Designing a minibinder against the AbiEii toxin

A phenylalanine at the end of a helix is the landmark of this binding site, and the starting binder gathers side chains from two helices and a loop around it. It belongs to the target, AbiEii, the nucleotidyl transferase toxin of a bacterial type IV toxin-antitoxin system.

Target sequence, possibly one domain of the full protein: MWEKATAIHVFCLQERLRGDRFARHWHDVVRLDDAGFADKASADRQLANAVAKHKSMFFAEKAADRSPIDYAAAVNGNLVLTPSGEGLRALGEDYARMVDDGLLLGDSEPFEHLIERCTQIQAHANKSDASK

Starting minibinder, 87 residues: GSFREEMEEALRRFRENKKPVSEPGVFFSIMATEVDMRLDMYGDDALKTISSELLDRKEDAFLEAAKDGEALAALLAEFLDELRRRQ

Computed backbone of the complex, before any changes:
């Protein structure tokens, strides 16, 4: 789960949310939370830190403002899973097209509810880490 | 940017790192996730299926190659070449 969460974090900070069929990954995070994996991942600090270390070494990225993305911060209280501004609008349009075209596996939900779920997952991950 | 350009940048970083990967299973999971998301970002569902099958078959080879940074870079280059051949 941390692998997908940190990848979403990168794309939110890079404002790279204008792909076709890209909204599926936010849907997947919500499905993983439905299965209890978000709570399990938040508690697994060894895995979180290992993911941050390996991404820093091999998948180093810069934010839209060209500052280096800090994966250690992402797994230690500064996770971003919810896009903002134009990126949020573009992702919502992508998601609506995927739902209309039957491209999402399993149950689908309104985009606003999906993002609310991602915001809750983000807040839980960030709040739980603050006590470590 | 394109899928190929972004994966070639990752390959350059792997080639510059000659140290073994300390947790090969974590590395493999990250790589599989990055490939999956980037192929979805560029809308290449057919290549995504091929990529998933190749990664599943090559998992043990990747875990072994992660013990040697040059072997890892070579295996990644071969993986990207195989994806290109199947397009």
């Amino acid at each position: 789960m941390w692998e997908k969460a940190t990848a979403i974090h990168v794309f939110c900070l890079q404002e790279r949310l204008r792909g076709d069929r890209f909204a599926r990954h936010w849907h997947d995070v919500v499905r993983l939370d439905d299965a209890g994996f978000a709570d399990k991942a938040s508690a697994d600090r060894q895995l979180a830190n290992a993911v941050a270390k390996h991404k820093s070494m091999f998948f180093a990225e810069k934010a839209a403002d060209r500052s280096p993305i800090d994966y250690a911060a992402a797994v230690n209280g500064n996770l971003v899973l919810t896009p903002s501004g134009e990126g949020l609008r573009a992702l919502g349009e992508d998601y609506a097209r995927m739902v209309d075209d039957g491209l999402l596996l399993g149950d689908s939900e309104p985009f606003e509810h999906l993002i609310e779920r991602c915001t809750q997952i983000q807040a839980h991950a960030n709040k739980s880490d603050a006590s470590k | 940017g394109s899928f190929r350009e972004e994966m070639e940048e990752a390959l350059r970083r792997f080639r510059e790192n000659k140290k073994p990967v300390s947790e090969p299973g974590v590395f493999f999971s990250i790589m599989a996730t990055e490939v999956d998301m980037r192929l979805d970002m560029y809308g290449d569902d057919a290549l995504k299926t091929i990529s998933s099958e190749l990664l599943d078959r090559k998992e043990d080879a990747f875990l072994e190659a992660a013990k040697d940074g040059e072997a890892l870079a070579a295996l990644l280059a071969e993986f990207l070449d195989e994806l290109r051949r199947r397009q």

The structures and binding effects described here are all computed predictions, and experiments might show something different. Each mutant is made from the best design so far, called the template, and compared with it. Mutations are always in the binder.

1. What does F27H/D36T do to affinity for the target? Result: It reduces predicted affinity. Both positions lie in binder helix 2. F27 rests against target F58, and histidine keeps that contact while adding target H54. D36 forms a salt bridge with target R24, whereas threonine only grazes target R24 and H25. The missing charge pair or the more polar ring at 27 could be responsible, but their effects cannot be separated here. The starting design remains the template.

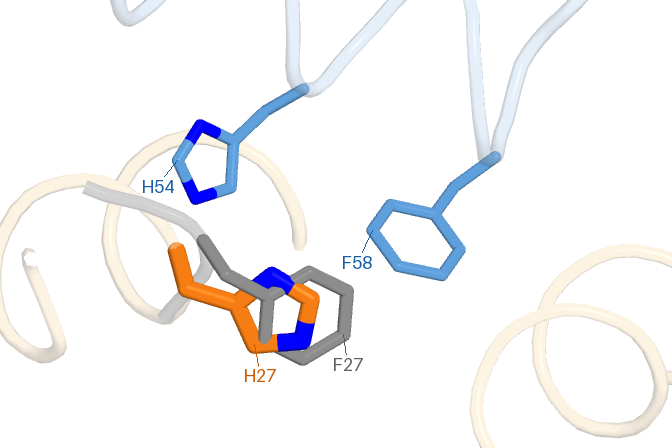
F27H beside target H54 and F58, with the old side chain in gray, the new one in orange and target residues in blue. These views use one predicted model apiece and draw its polar contacts as dashes; the text counts only contacts that most of the models share.

2. Is S22P/M41Y tolerated without loss of affinity? Result: Yes, and predicted affinity even improves. In the loop after binder helix 1, S22 hydrogen-bonds to target K53, while proline instead lies against target H54 and M57. In helix 2, tyrosine takes over the contacts of M41 with target F11, R16 and F22. Proline may stiffen the loop, and an aromatic ring may suit the target phenylalanines, though neither mutation can be credited alone. Both are carried forward.

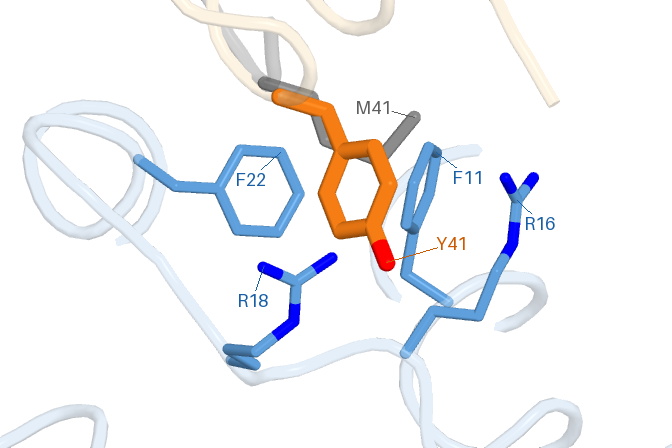
M41Y among target F11, R16, R18 and F22.

3. Would R4F make the design bind any differently from the template? Result: Yes, it is predicted to bind more strongly. Position 4, in binder helix 1, makes no lasting contact with the target as either arginine or phenylalanine, so the contacts do not explain the gain. An effect on the binder's own fold is one possibility. R4F joins the template.

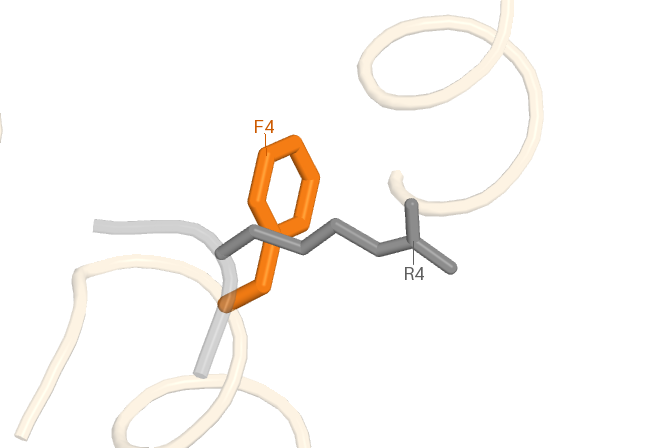
R4F, with no target residue near enough to be drawn.

4. How does M37W/D40K affect affinity? Result: It greatly reduces predicted affinity. In binder helix 2, M37 nestles among target A7, I8, F11, F22 and H25, and tryptophan loses touch with I8 and F22. D40 has a salt bridge to target R24 and a hydrogen bond to target H25; lysine gives up both and brings a positive charge near target K4. The binder also shifts on the target, and its E6 loses a salt bridge to target R16. An oversized ring and charge repulsion may both contribute. Neither mutation is kept.

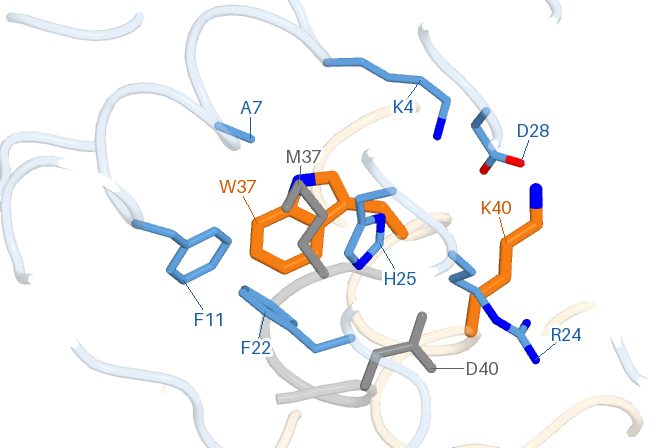
M37W/D40K with target K4, A7, F11, F22, R24, H25 and D28.

5. Can the binder take D45P without losing affinity? Result: Yes, with predicted affinity about unchanged. D45, in binder helix 3, forms a salt bridge with target R21, which proline hardly reaches. Meanwhile binder D40 comes into contact with target R21, and binder P22 parts from target M57. The salt bridge seems dispensable, as charge pairs exposed to water often are. The template keeps D45.

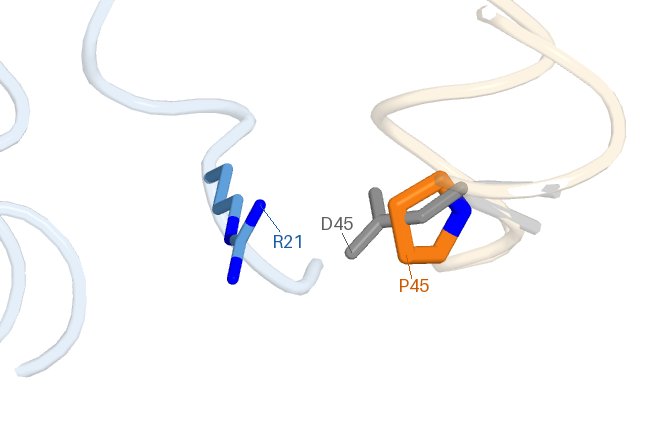
D45P next to target R21.

6. Would I30R change how strongly the design binds? Result: No, predicted binding is essentially the same. I30, in binder helix 2, touches target V51, H54, K55 and F59. Arginine trades target F59 for E3 and puts its charge near that of target K55. The binder's loop loses contacts at V21, P22 and E23, while A10 and R13 in helix 1 gain some around target F58 and F59. These changes may offset each other, with the long hydrocarbon stem of arginine standing in for isoleucine. I30 stays.

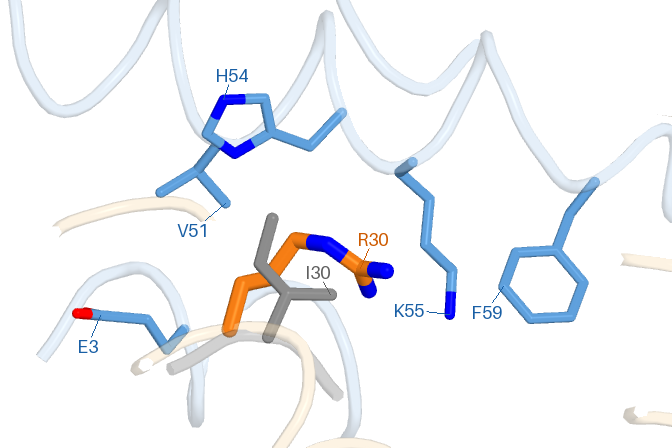
I30R with target E3, V51, H54, K55 and F59.

7. What does R38E/D45T do to affinity? Result: It leaves predicted affinity about where it was. R38, in binder helix 2, pairs with target E61 but sits near the positive target R16. Glutamate pairs with that arginine instead and touches target F11. In helix 3, threonine gives up the salt bridge from D45 to target R21. With both charges on offer near position 38, the reversal may simply exchange one partner for another. The template is unchanged.

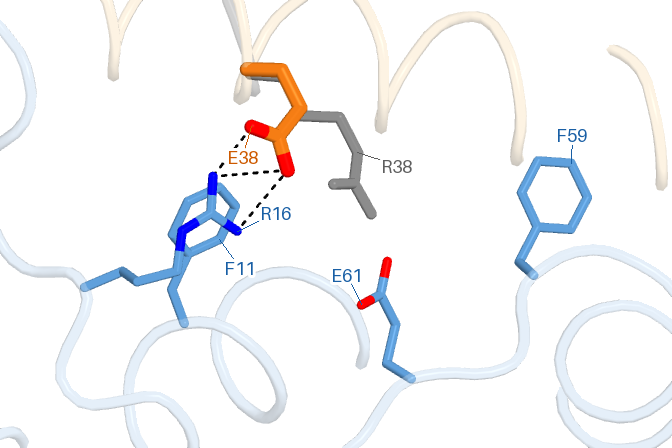
R38E with target F11, R16, F59 and E61.

8. Is M7L/I30Y tolerated without loss of affinity? Result: No, the predicted loss is large. M7, in binder helix 1, only brushes target F59, and leucine has no regular contact. In helix 2, tyrosine at 30 loses target V51 and picks up target E3. The binder's loop sheds the same contacts as with I30R, so those losses alone are an unlikely cause. A rigid ring may fit badly where flexible arginine can adapt, although M7L could also matter. Both mutations are dropped.

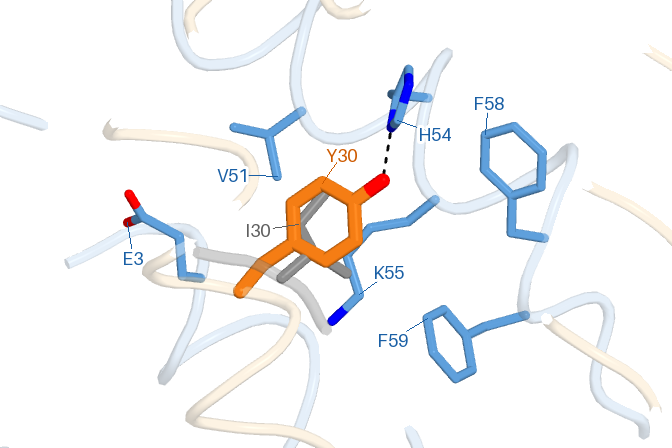
I30Y with target E3, V51, H54, K55, F58 and F59.

9. Would the F14V mutant bind any differently from the template? Result: Yes, stronger binding is predicted. Phenylalanine and valine at this helix 1 position both lean on target F58, and in the mutant binder R13 reaches that ring too. The smaller side chain may let the helix settle more comfortably while preserving a nonpolar contact. F14V is carried forward.

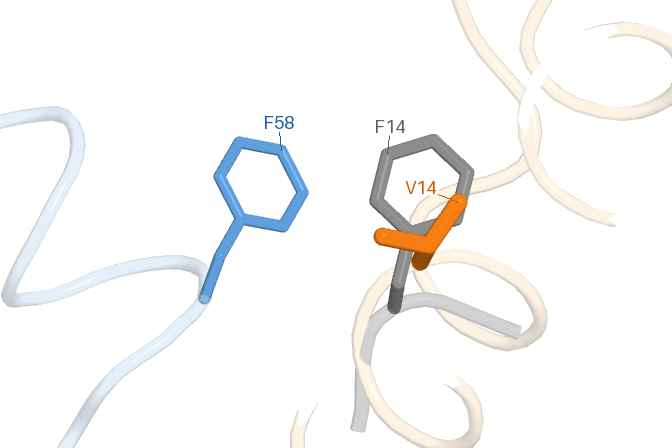
F14V beside target F58.

10. What effect does R38K have on affinity? Result: Essentially none is predicted. Lysine keeps the salt bridge from binder helix 2 to target E61 and no longer crowds the positive target R16. However, binder E6 and E34 now lie near the negative target E61, so relief of one repulsion may be balanced by others. The template retains R38.

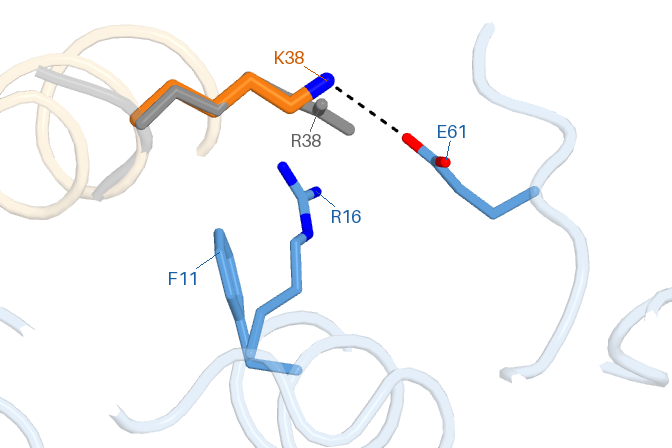
R38K with target F11, R16 and E61.

11. Can the binder take T33W without losing affinity? Result: No, predicted affinity falls. T33, in binder helix 2, lies against target E3, and tryptophan touches both E3 and its neighbour K4. No contact is lost, so the contacts alone do not account for the drop. A bulky, mostly nonpolar ring may be a poor match for this charged patch. T33 stays.

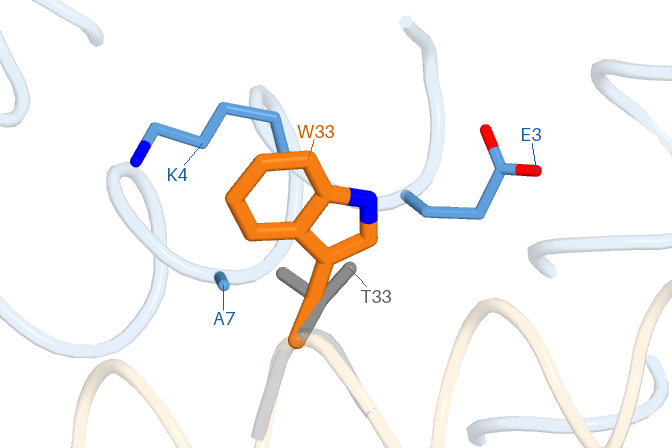
T33W with target E3, K4 and A7.

12. Would E23Q alter the strength of binding? Result: No, predicted binding is much the same. This binder loop residue rests on target H54 and shares a backbone hydrogen bond with it, and glutamine preserves both interactions. Neither appears to need a negative charge. The template keeps E23.

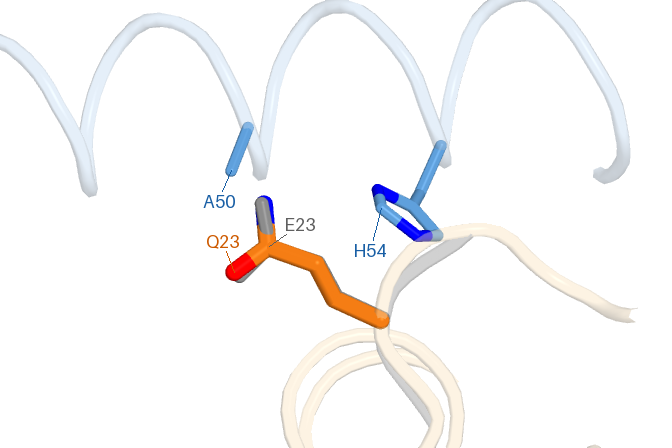
E23Q near target A50 and H54.

13. What does S29E do to affinity? Result: It leaves predicted affinity essentially alone. S29, in binder helix 2, hydrogen-bonds to target E3. Glutamate stays in contact with that residue but loses the bond, which suggests that the bond adds little, perhaps because water can replace it. The mutation is not adopted.

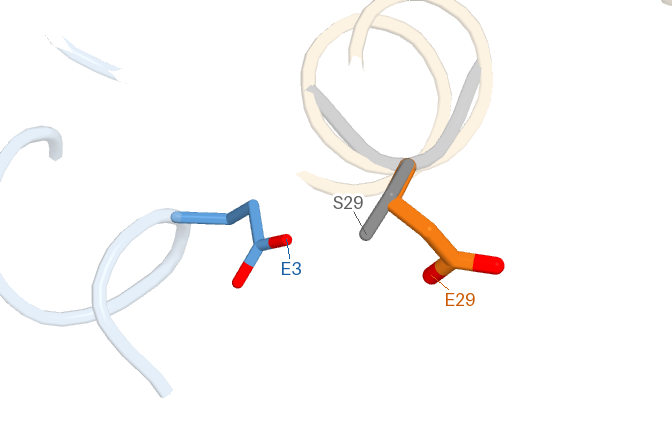
S29E beside target E3.

14. Is V26I tolerated without loss of affinity? Result: Yes, with about the same computed affinity. V26, in binder helix 2, sits against target A50, V51 and H54. Isoleucine, one carbon larger, also reaches target L47. There seems to be room for the extra carbon but no clear reward for it. V26 remains in the template.

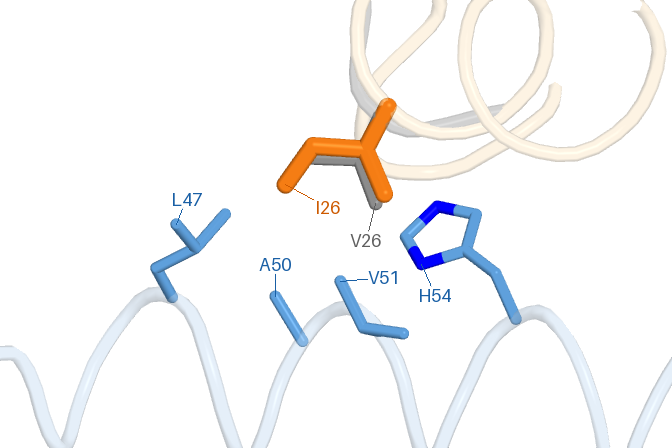
V26I with target L47, A50, V51 and H54.

15. Would M37E make the design bind any differently? Result: Yes, it is predicted to bind far more weakly. Glutamate in this helix 2 position gains a salt bridge to target K4 and still touches target H25, but it loses methionine's contacts with target A7, I8, F11 and F22. A charge pair apparently cannot repay the loss of packing in this largely hydrophobic pocket. Because the mutation comes alone, it ties the effect to position 37, as M37W/D40K could not. M37 stays.

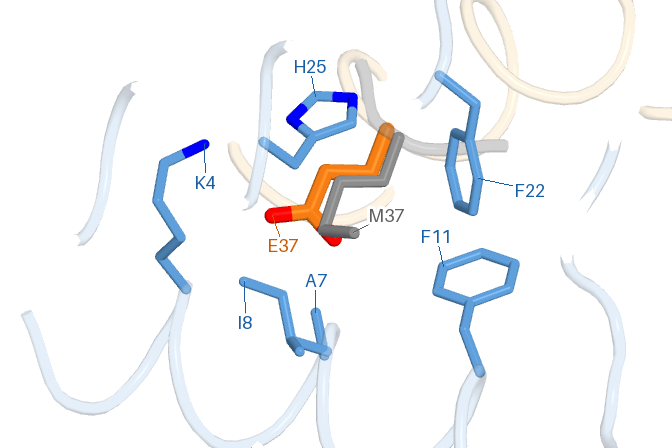
M37E with target K4, A7, I8, F11, F22 and H25.

16. How does K48D affect affinity? Result: Predicted affinity is about unchanged. K48, in binder helix 3, lies near the like-charged target R24, and aspartate turns that encounter into a salt bridge. The contacts look more favorable, so they do not explain the lack of gain. Possibly target R24, already paired with binder D36 and D40, benefits little from another acid. The template keeps K48.

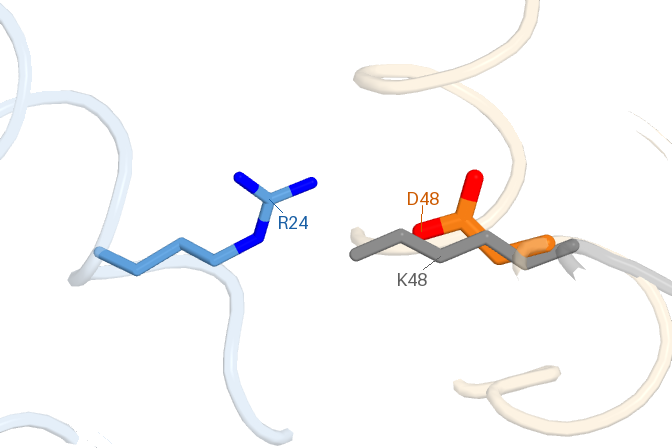
K48D next to target R24.

17. Can the binder take F27L without losing affinity? Result: Yes, modelled affinity holds steady. Leucine, like phenylalanine, presses on target F58 from binder helix 2. A nonpolar side chain seems sufficient here, with no need for an aromatic ring. This leaves open whether the more polar histidine contributes to the loss with F27H/D36T. F27 is retained.

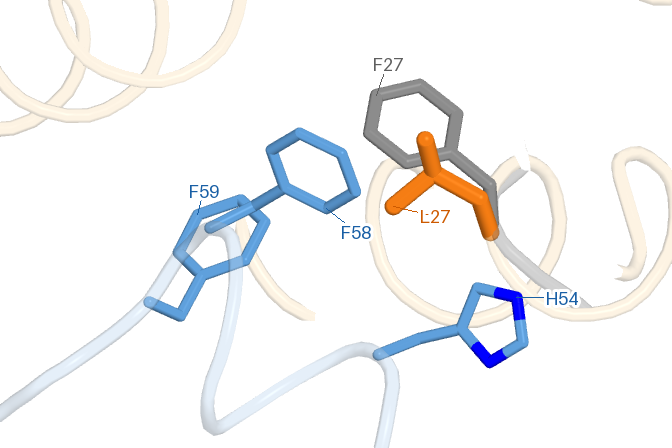
F27L with target H54, F58 and F59.

18. Would D40S change how strongly the design binds? Result: No, it is expected to bind about equally well. Serine loses the salt bridge from binder helix 2 to target R24, but keeps the hydrogen bond to target H25 and the packing against target F22 and H25. A small polar group therefore seems enough, and loss of this salt bridge alone is unlikely to explain M37W/D40K. D40 stays.

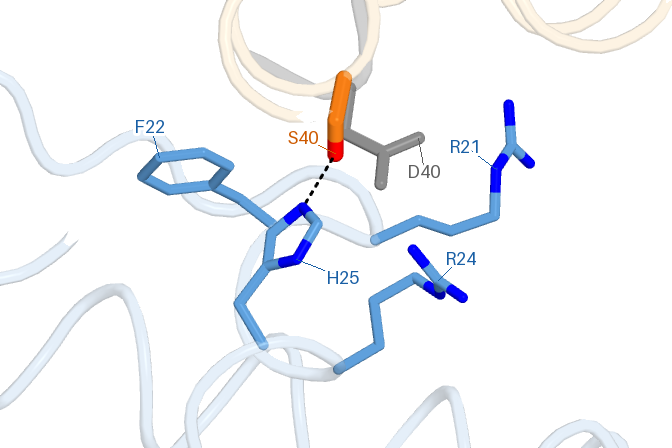
D40S with target R21, F22, R24 and H25.

19. What does E23D do to affinity? Result: It makes essentially no predicted difference. The shorter loop residue no longer rests on target H54, and binder M31 loses touch with target F59, but the backbone hydrogen bond to target H54 persists. As with E23Q, the exact side chain seems to matter little. The template keeps E23.

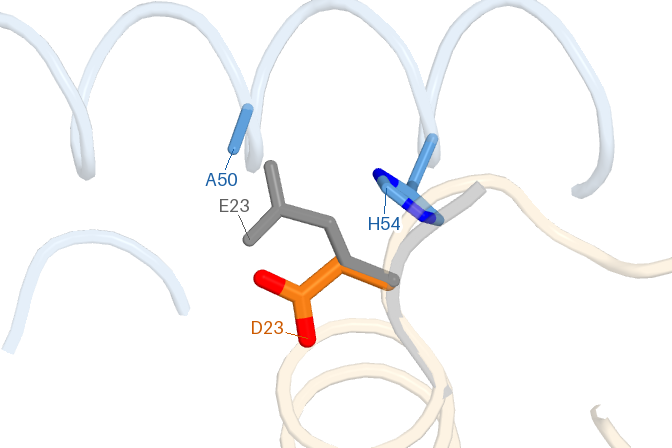
E23D near target A50 and H54.

The best design overall carries R4F/F14V/S22P/M41Y. It is predicted to bind far better than the starting design, and its interface is modelled with confidence.

Final sequence: GSFFEEMEEALRRVRENKKPVPEPGVFFSIMATEVDMRLDYYGDDALKTISSELLDRKEDAFLEAAKDGEALAALLAEFLDELRRRQ

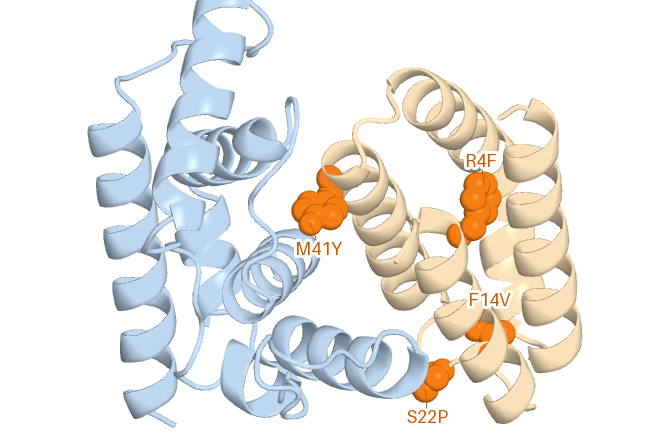
The whole final complex, with the target in pale blue, the binder in pale orange and the side chains that differ from the start as orange spheres.

For this target, the predictions favor a binder whose helix 2 supplies well-fitted nonpolar side chains. The clearest case is methionine at 37, in the pocket formed by target A7, I8, F11, F22 and H25. Binder V26, F27 and I30 cover the target stretch from A50 to F59, where isoleucine at 26, leucine at 27 or even arginine at 30 does about as well. Against target F58, valine is preferred to phenylalanine at binder position 14. Proline at binder position 22 and tyrosine at 41 are favored as a pair, and phenylalanine at 4 helps without any steady contact with the target.

The polar positions are more forgiving. Binder positions 23, 29, 38, 40, 45 and 48 each accept at least one substitution with little predicted effect, and an added salt bridge is no guarantee of a gain. The predictions argue against glutamate at 37 and tryptophan at 33. They also suggest caution with large rings at 30 or 37, lysine at 40, histidine at 27 and removal of the acid at 36, although each of these is seen only alongside a second mutation.